The target is the RCK C-terminal domain of the Trk system potassium uptake protein TrkA from Escherichia coli O6:H1.

Target sequence: VGVSSLRRGVAEAIEAVAHGDESTSRVVGRVIDEIKLPPGTIIGAVVRGNDVMIANDNLRIEQGDHVIMFLTDKKFITDVERLFQP

Starting minibinder sequence: MPPEIRRYSAEEGTERFVELFEESGKAEELIEEFLKNMKEKSEENPKFKDDYEIIVREIKEILASR

Co-folded model of the target and the binder:
């Protein structure tokens, strides 16, 4: 474990596309505050068409949004991926 | 179909955010809002505060290198 490892291990990012609707998706139709993210994971930005939006707690996720997240603990990567699977 | 998912290393991730802000055409506004949001998340989640501050520092370093 060295200096380069520390810098590389701070946070990774995942970009996921939200698909489905309120009944089939764990994220579509929900505001950021309602989405149960793993410890240390936050949504940093949402891209909707040509609009880049910073994800505050009141932003509602819609079908087709690209949700870009930071993860401080990469062991939760698969949990985040499952959130965006139907 | 499973949703499309892309992973970025820590270094690539912060670069991706800067890229998105610049492509939007209003990078200064988005960066200010992003930094405010990260500060709020740090206060709400004290055990991850150090991690979030490093993300903020890396974003600022990329911007300063320009």
């Amino acid at each position: 474990v060295g200096v380069s490892s520390l810098r590389r291990g701070v946070a990774e990012a995942i970009e996921a596309v939200a698909h489905g609707d309120e009944s089939t998706s764990r994220v579509v139709g929900r505001v950021i505050d309602e989405i149960k993210l793993p410890p240390g994971t936050i949504i940093g930005a949402v891209v909707r068409g040509n609009d880049v939006m910073i994800a505050n707690d009141n932003l509602r996720i819609e079908q087709g949004d690209h949700v870009i997240m930071f993860l401080t603990d990469k062991k939760f990567i698969t949990d985040v991926e499952r959130l965006f699977q139907p | 179909m499973p949703p499309e998912i892309r992973r970025y290393s820590a270094e690539e991730g912060t670069e991706r955010f800067v890229e998105l802000f610049e492509e939007s055409g209003k990078a200064e506004e988005l960066i200010e809002e992003f930094l405010k949001n990260m500060k709020e998340k740090s206060e709400e989640n004290p055990k991850f505060k150090d991690d979030y501050e490093i993300i903020v520092r890396e974003i600022k370093e990329i911007l300063a290198s320009r």

All structures and outcomes here come from computation rather than measurement.

Could R7->Y + F17->L in the binder weaken its interaction with the target? Unlikely; it is predicted to strengthen it. On the binder's strand, R7 lies against target I77 and forms a salt bridge with target E81. Tyrosine hydrogen-bonds to that glutamate and meets target I14, perhaps burying more nonpolar surface. In the binder's first helix, L17 keeps phenylalanine's contacts with target I68 and F70 but not G44 and A45. Either substitution could be responsible, and both enter the running best.

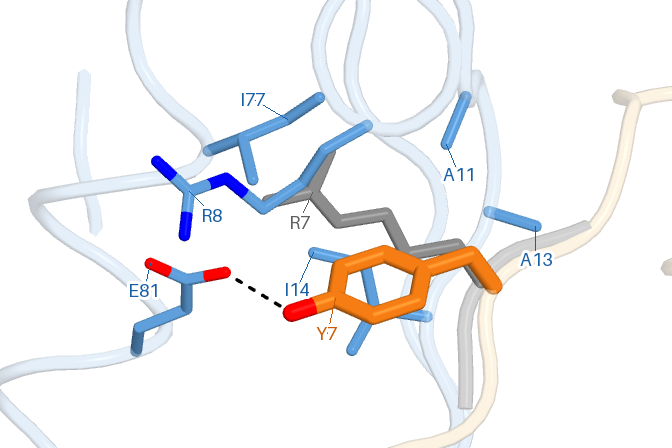
R7->Y near target I14, I77 and E81, with the old side chain gray, the new one orange and target residues blue. Only one of the repeated predictions is pictured each time, with dashes for its possible hydrogen bonds; only those that persist from model to model count as bonds in the text.

Is L17->H + L20->P bad news for binding? Yes, predicted binding suffers badly. The binder's two leucines cover target I68, F70, V47 and V52, whereas the mutant cannot be placed reliably on the target. Polar histidine probably suits this greasy patch poorly, and proline may disrupt the helix.

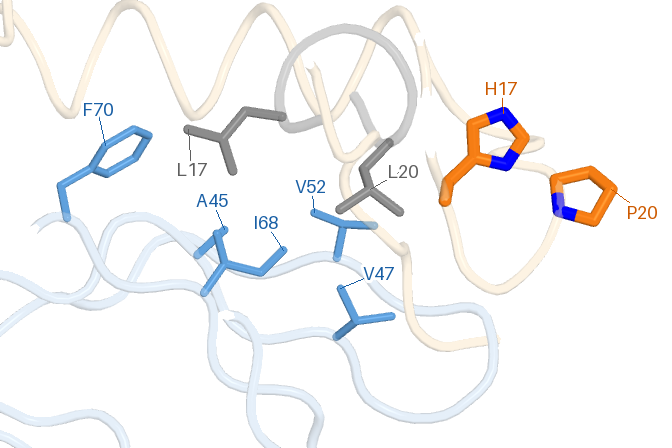
L17->H + L20->P laid onto the earlier design's pose, near target V47, V52, I68 and F70.

After Y8->F + E33->K, how well does this binder bind? About as well as the running best is predicted to, so neither substitution is kept. Binder F8 loses the hydroxyl's hydrogen bond to target E15, but retains backbone pairing and still rests on target A13 and E15. The hydroxyl therefore seems dispensable. Binder position 33 touches target I54 with either charge.

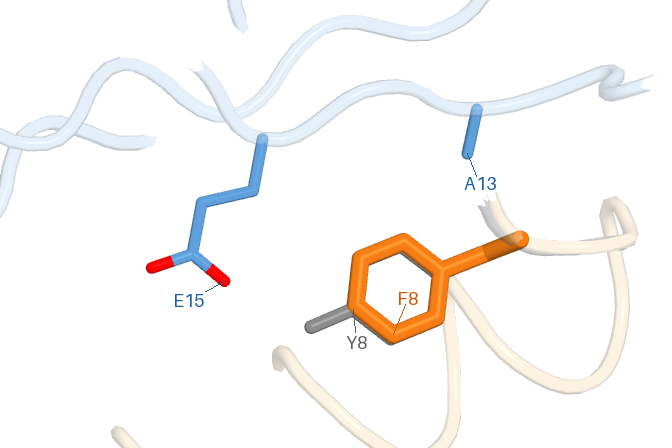
Y8->F beside target A13 and E15.

Would R16->K + E33->G compromise the binder's hold? Unlikely; the modelled hold stays about the same, and the running best stands. The salt bridge from binder R16 to target E15 disappears, and glycine hardly reaches target I54. Neither contact looks essential, although a new salt bridge between binder K26 and target D51 may compensate.

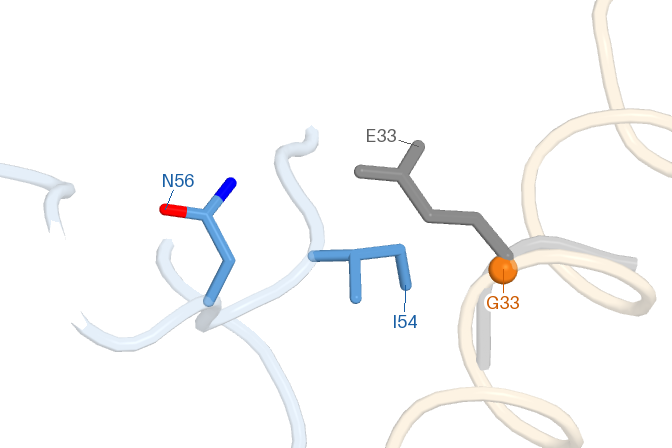
E33->G beside target I54 and N56.

Could R6->N + I55->V weaken the interaction? Yes, it is predicted to. Binder N6 still pairs with the backbone of target E15, and binder V55 still meets target F70, so the local contacts explain little. Elsewhere, binder T14 leaves target F70 and binder L20 leaves target V47 and V52, suggesting that the first helix sits less snugly.

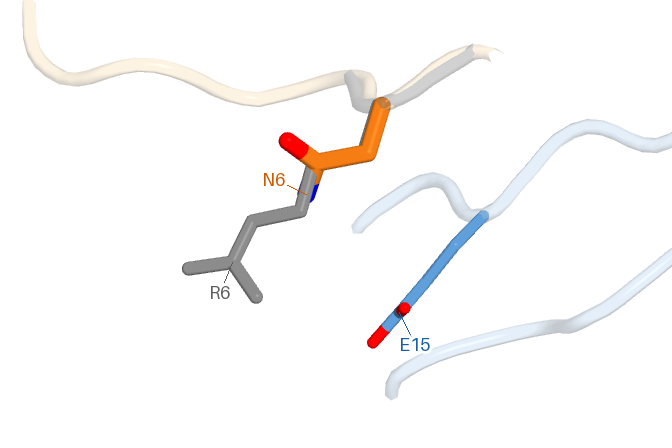
R6->N beside target E15.

Is E4->M + R6->K bad news for binding? No, the prediction is neutral, and the pair is not carried forward. Before and after, these binder positions hydrogen-bond to target V17 and E15, backbone to backbone. Such bonds need no particular side chain, which may explain the tolerance.

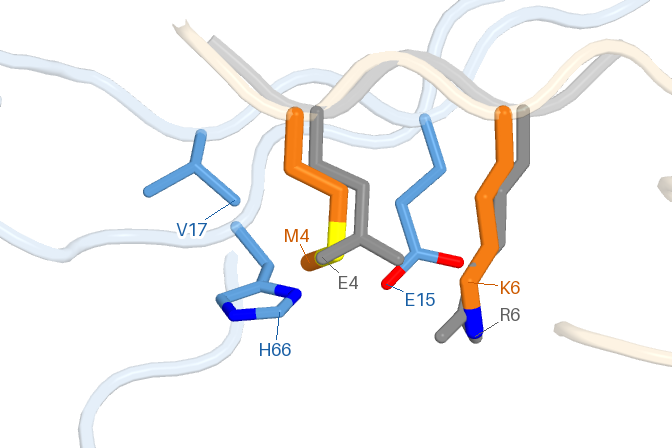
E4->M + R6->K near target E15, V17 and H66.

How well does the binder bind after R16->D + F21->N? Far less well, by prediction, with no dependable bound arrangement. In the running best, binder R16 pairs with target E15 and binder F21 covers target V52 and I54. Aspartate could repel the glutamate, while asparagine would put a small polar group on a hydrophobic patch. Losing the salt bridge was tolerated with lysine, so that loss is probably not the whole cause.

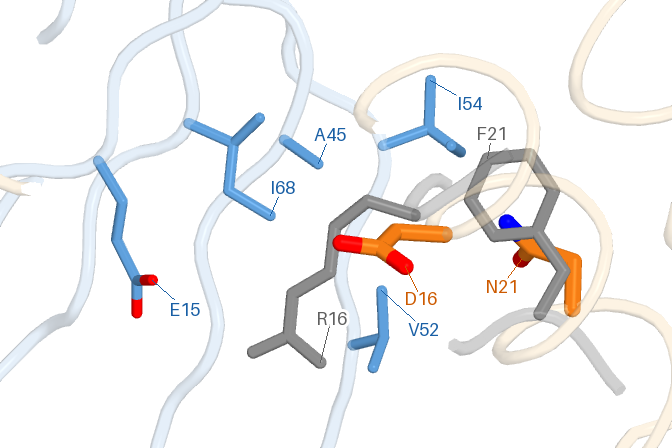
R16->D + F21->N near target E15, V52 and I54.

Would Y8->I + F48->K compromise the hold on the target? Yes, the predicted hold is much weaker. Binder I8 keeps its backbone bond to target A13 but loses touch with target E15. In the binder's third helix, F48 lies over target P39, G40 and T72, whereas lysine only grazes target T41. Binder Y52 also loses its hydrogen bond to target G40. Removing either ring could account for the drop.

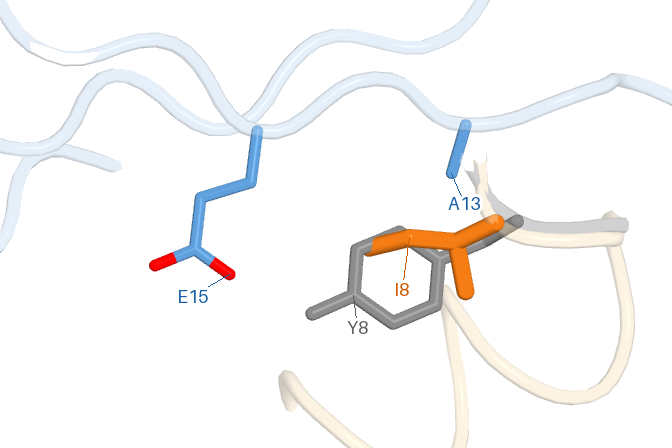
Y8->I beside target A13 and E15.

Could Y7->D + L20->M weaken the interaction? Yes, weaker binding is expected. Binder position 7 gives up target I14 and E81 and brings a negative charge close to target E12, a plausible source of repulsion. Methionine at binder position 20 looks milder, staying on target V47 and exchanging V52 for I68, though its share cannot be separated.

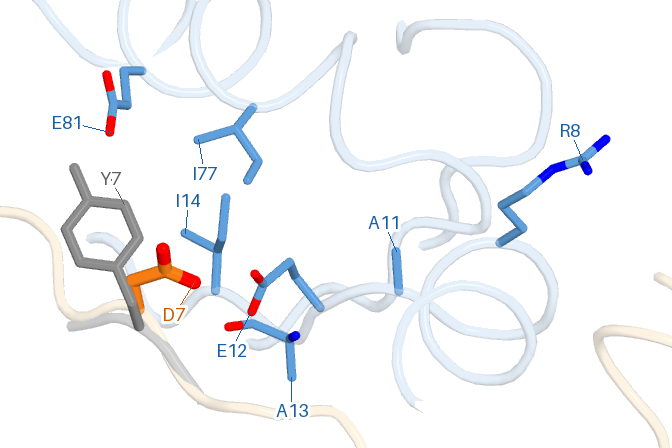
Y7->D near target E12, I14 and E81.

Is A10->I + D51->I bad news for binding? No, good news: predicted binding rises, and this mutant becomes the running best. Binder I10 keeps its backbone hydrogen bond to target E12 and now presses against both that residue and target F70. Binder I51 adds target F70 to the T72 contact that aspartate made. Together they plausibly bury the ring better, even as binder T14 loses contact with it.

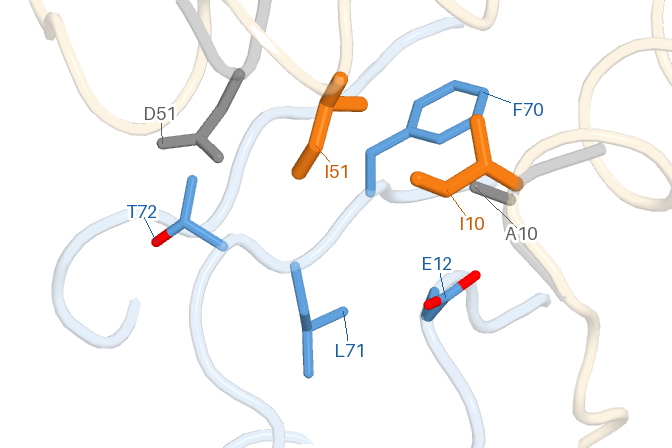
A10->I + D51->I near target E12, F70 and T72.

After L17->A + F48->Y, how well does this binder bind? Less well than the new running best, the prediction says. Binder L17 sits against target I68 and F70, while alanine only brushes I68, probably leaving a gap. At binder position 48, tyrosine keeps target I42 and T72 but trades F70 for G40. Both substitutions thus take cover away from target F70.

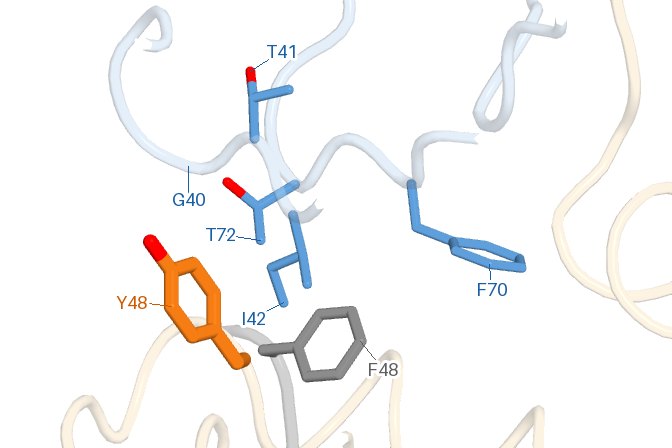
F48->Y near target G40, I42, F70 and T72.

Would I10->V + K41->E compromise the binder's hold? Unlikely; the computed hold is much the same, and neither substitution is kept. Valine preserves isoleucine's contacts with target E12 and F70, so a smaller branched side chain appears sufficient. Binder position 41 leans on target I42 despite the charge reversal, presumably through the carbon part of its side chain.

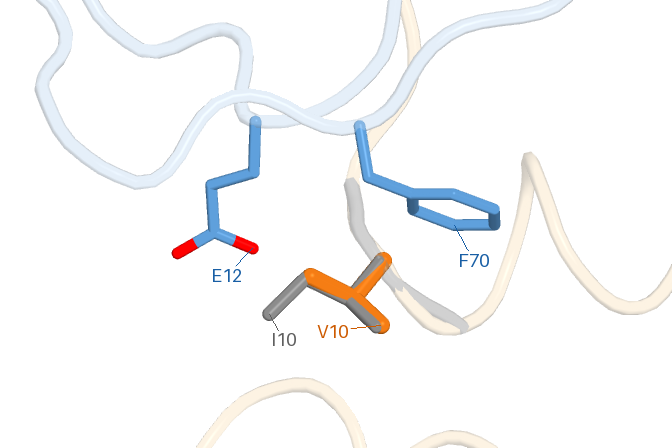
I10->V beside target E12 and F70.

Could G13->A + E19->D weaken the interaction? Unlikely; it is expected to strengthen it, and both substitutions join the running best. Binder G13 scarcely reaches the target, but alanine's methyl group meets target F70, as binder M38 now does too. Alanine also favors a helix more than glycine does. Binder position 19 makes no lasting target contact either way, so alanine is the likelier contributor, though no mutant tests it alone.

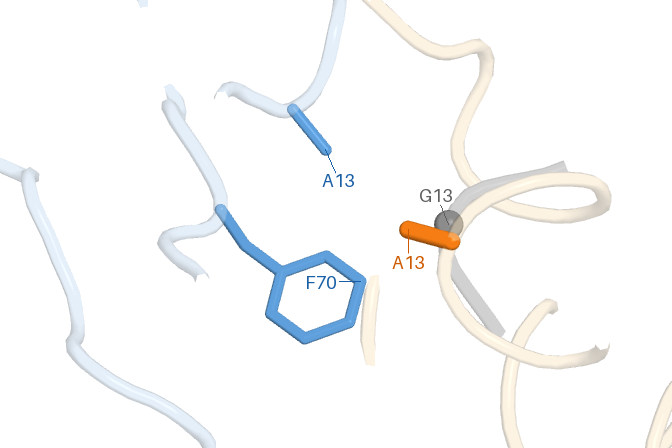
G13->A beside target A13 and F70.

Is Y7->L + I10->Y bad news for binding? No, predicted binding is about level, and the running best is unchanged. Leucine loses the hydrogen bond to target E81, yet stays against target R7, R8 and A11, adds I14, and bonds through its backbone to target R7. Binder Y10 exchanges contact with target F70 for a hydrogen bond to the backbone of target L71. Gains and losses may cancel.

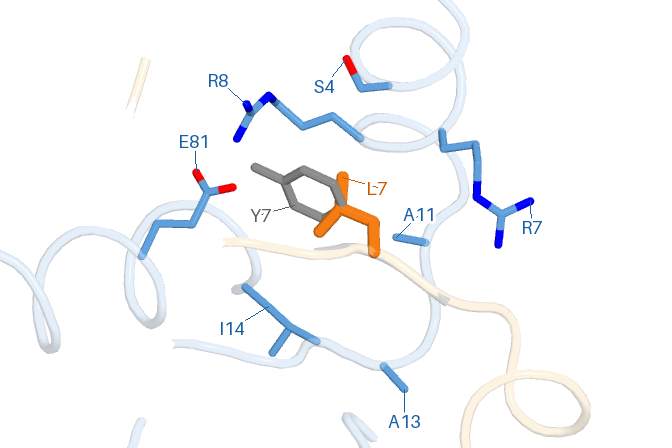
Y7->L near target R7, R8, A11, I14 and E81.

With E4->Q + S9->L, how well does the binder bind? About as well as before in the prediction, so the pair is left behind. Binder Q4 keeps the backbone pairing with target V17 while losing glutamate's hydrogen bond to target H19. Binder position 9 only skims the target as either serine or leucine. These loop side chains seem to matter little.

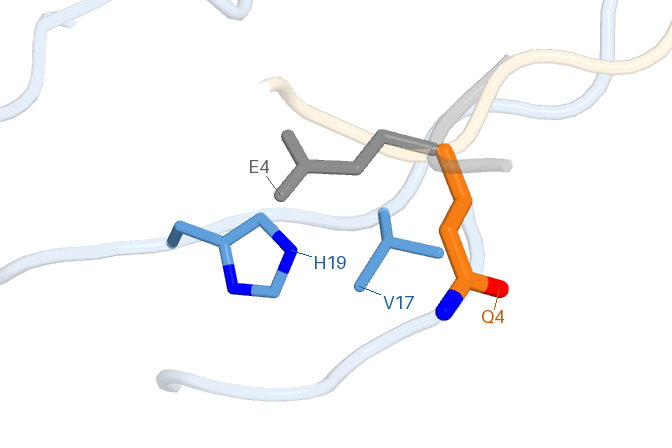
E4->Q beside target V17 and H19.

Would Y7->Q + F48->W compromise the hold on the target? Yes, it is predicted to loosen it. Binder Y7 nestles against target S4, R7, R8 and A11 and hydrogen-bonds to target E81, whereas glutamine rests only on target I77. Nearby, the salt bridge from binder E12 to target R7 is lost. Tryptophan retains phenylalanine's contacts with target I42, F70 and T72, which points toward position 7, although the larger ring could also carry a cost.

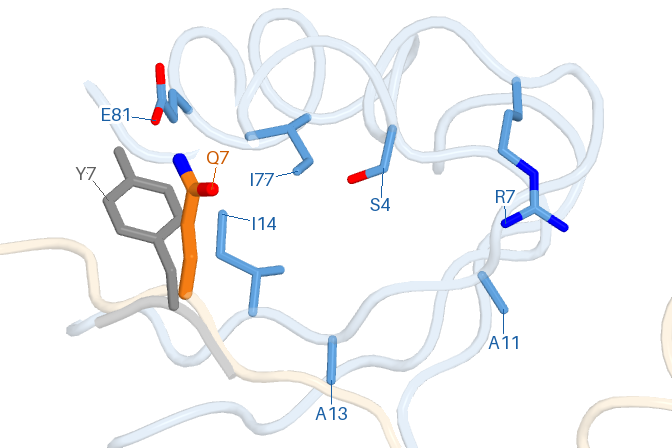
Y7->Q near target S4, R7, A11, I77 and E81.

The best design overall carries R7->Y + A10->I + G13->A + F17->L + E19->D + D51->I and is predicted to bind far better than the start, with a confidently modelled interface.

Its sequence: MPPEIRYYSIEEATERLVDLFEESGKAEELIEEFLKNMKEKSEENPKFKDIYEIIVREIKEILASR

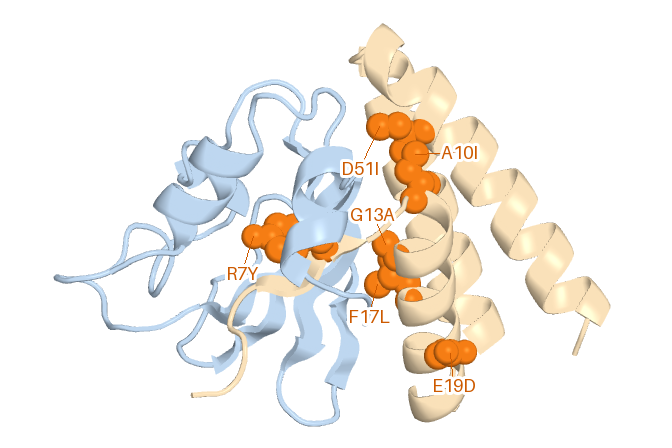
The whole final complex, with the target pale blue, the binder pale orange and side chains that differ from the start as orange spheres.

The predictions favor a binder that pairs a strand with the target's backbone and covers the neighboring hydrophobic surface with helices. Binder positions 4, 6 and 8 supply the backbone bonds, to target V17, E15, A13 and E12. Along that binder strand, tyrosine or leucine suits position 7, and tyrosine or phenylalanine suits position 8.

Around target F70, the favored binder residues are isoleucine or valine at 10 (tyrosine is also tolerated), alanine at 13, leucine at 17, phenylalanine at 48 and isoleucine at 51, supported by F34, M38 and I55. Binder L20 and F21 extend the nonpolar cover to target V47, V52 and I54. Binder positions 4, 9, 33 and 41 accept quite different side chains.

Because the substitutions come in pairs, warnings about single binder positions remain inferences. The predictions argue against aspartate or glutamine at 7, aspartate at 16, small or polar residues at 17 and 21, proline within the first helix, and removing the rings at 8 and 48.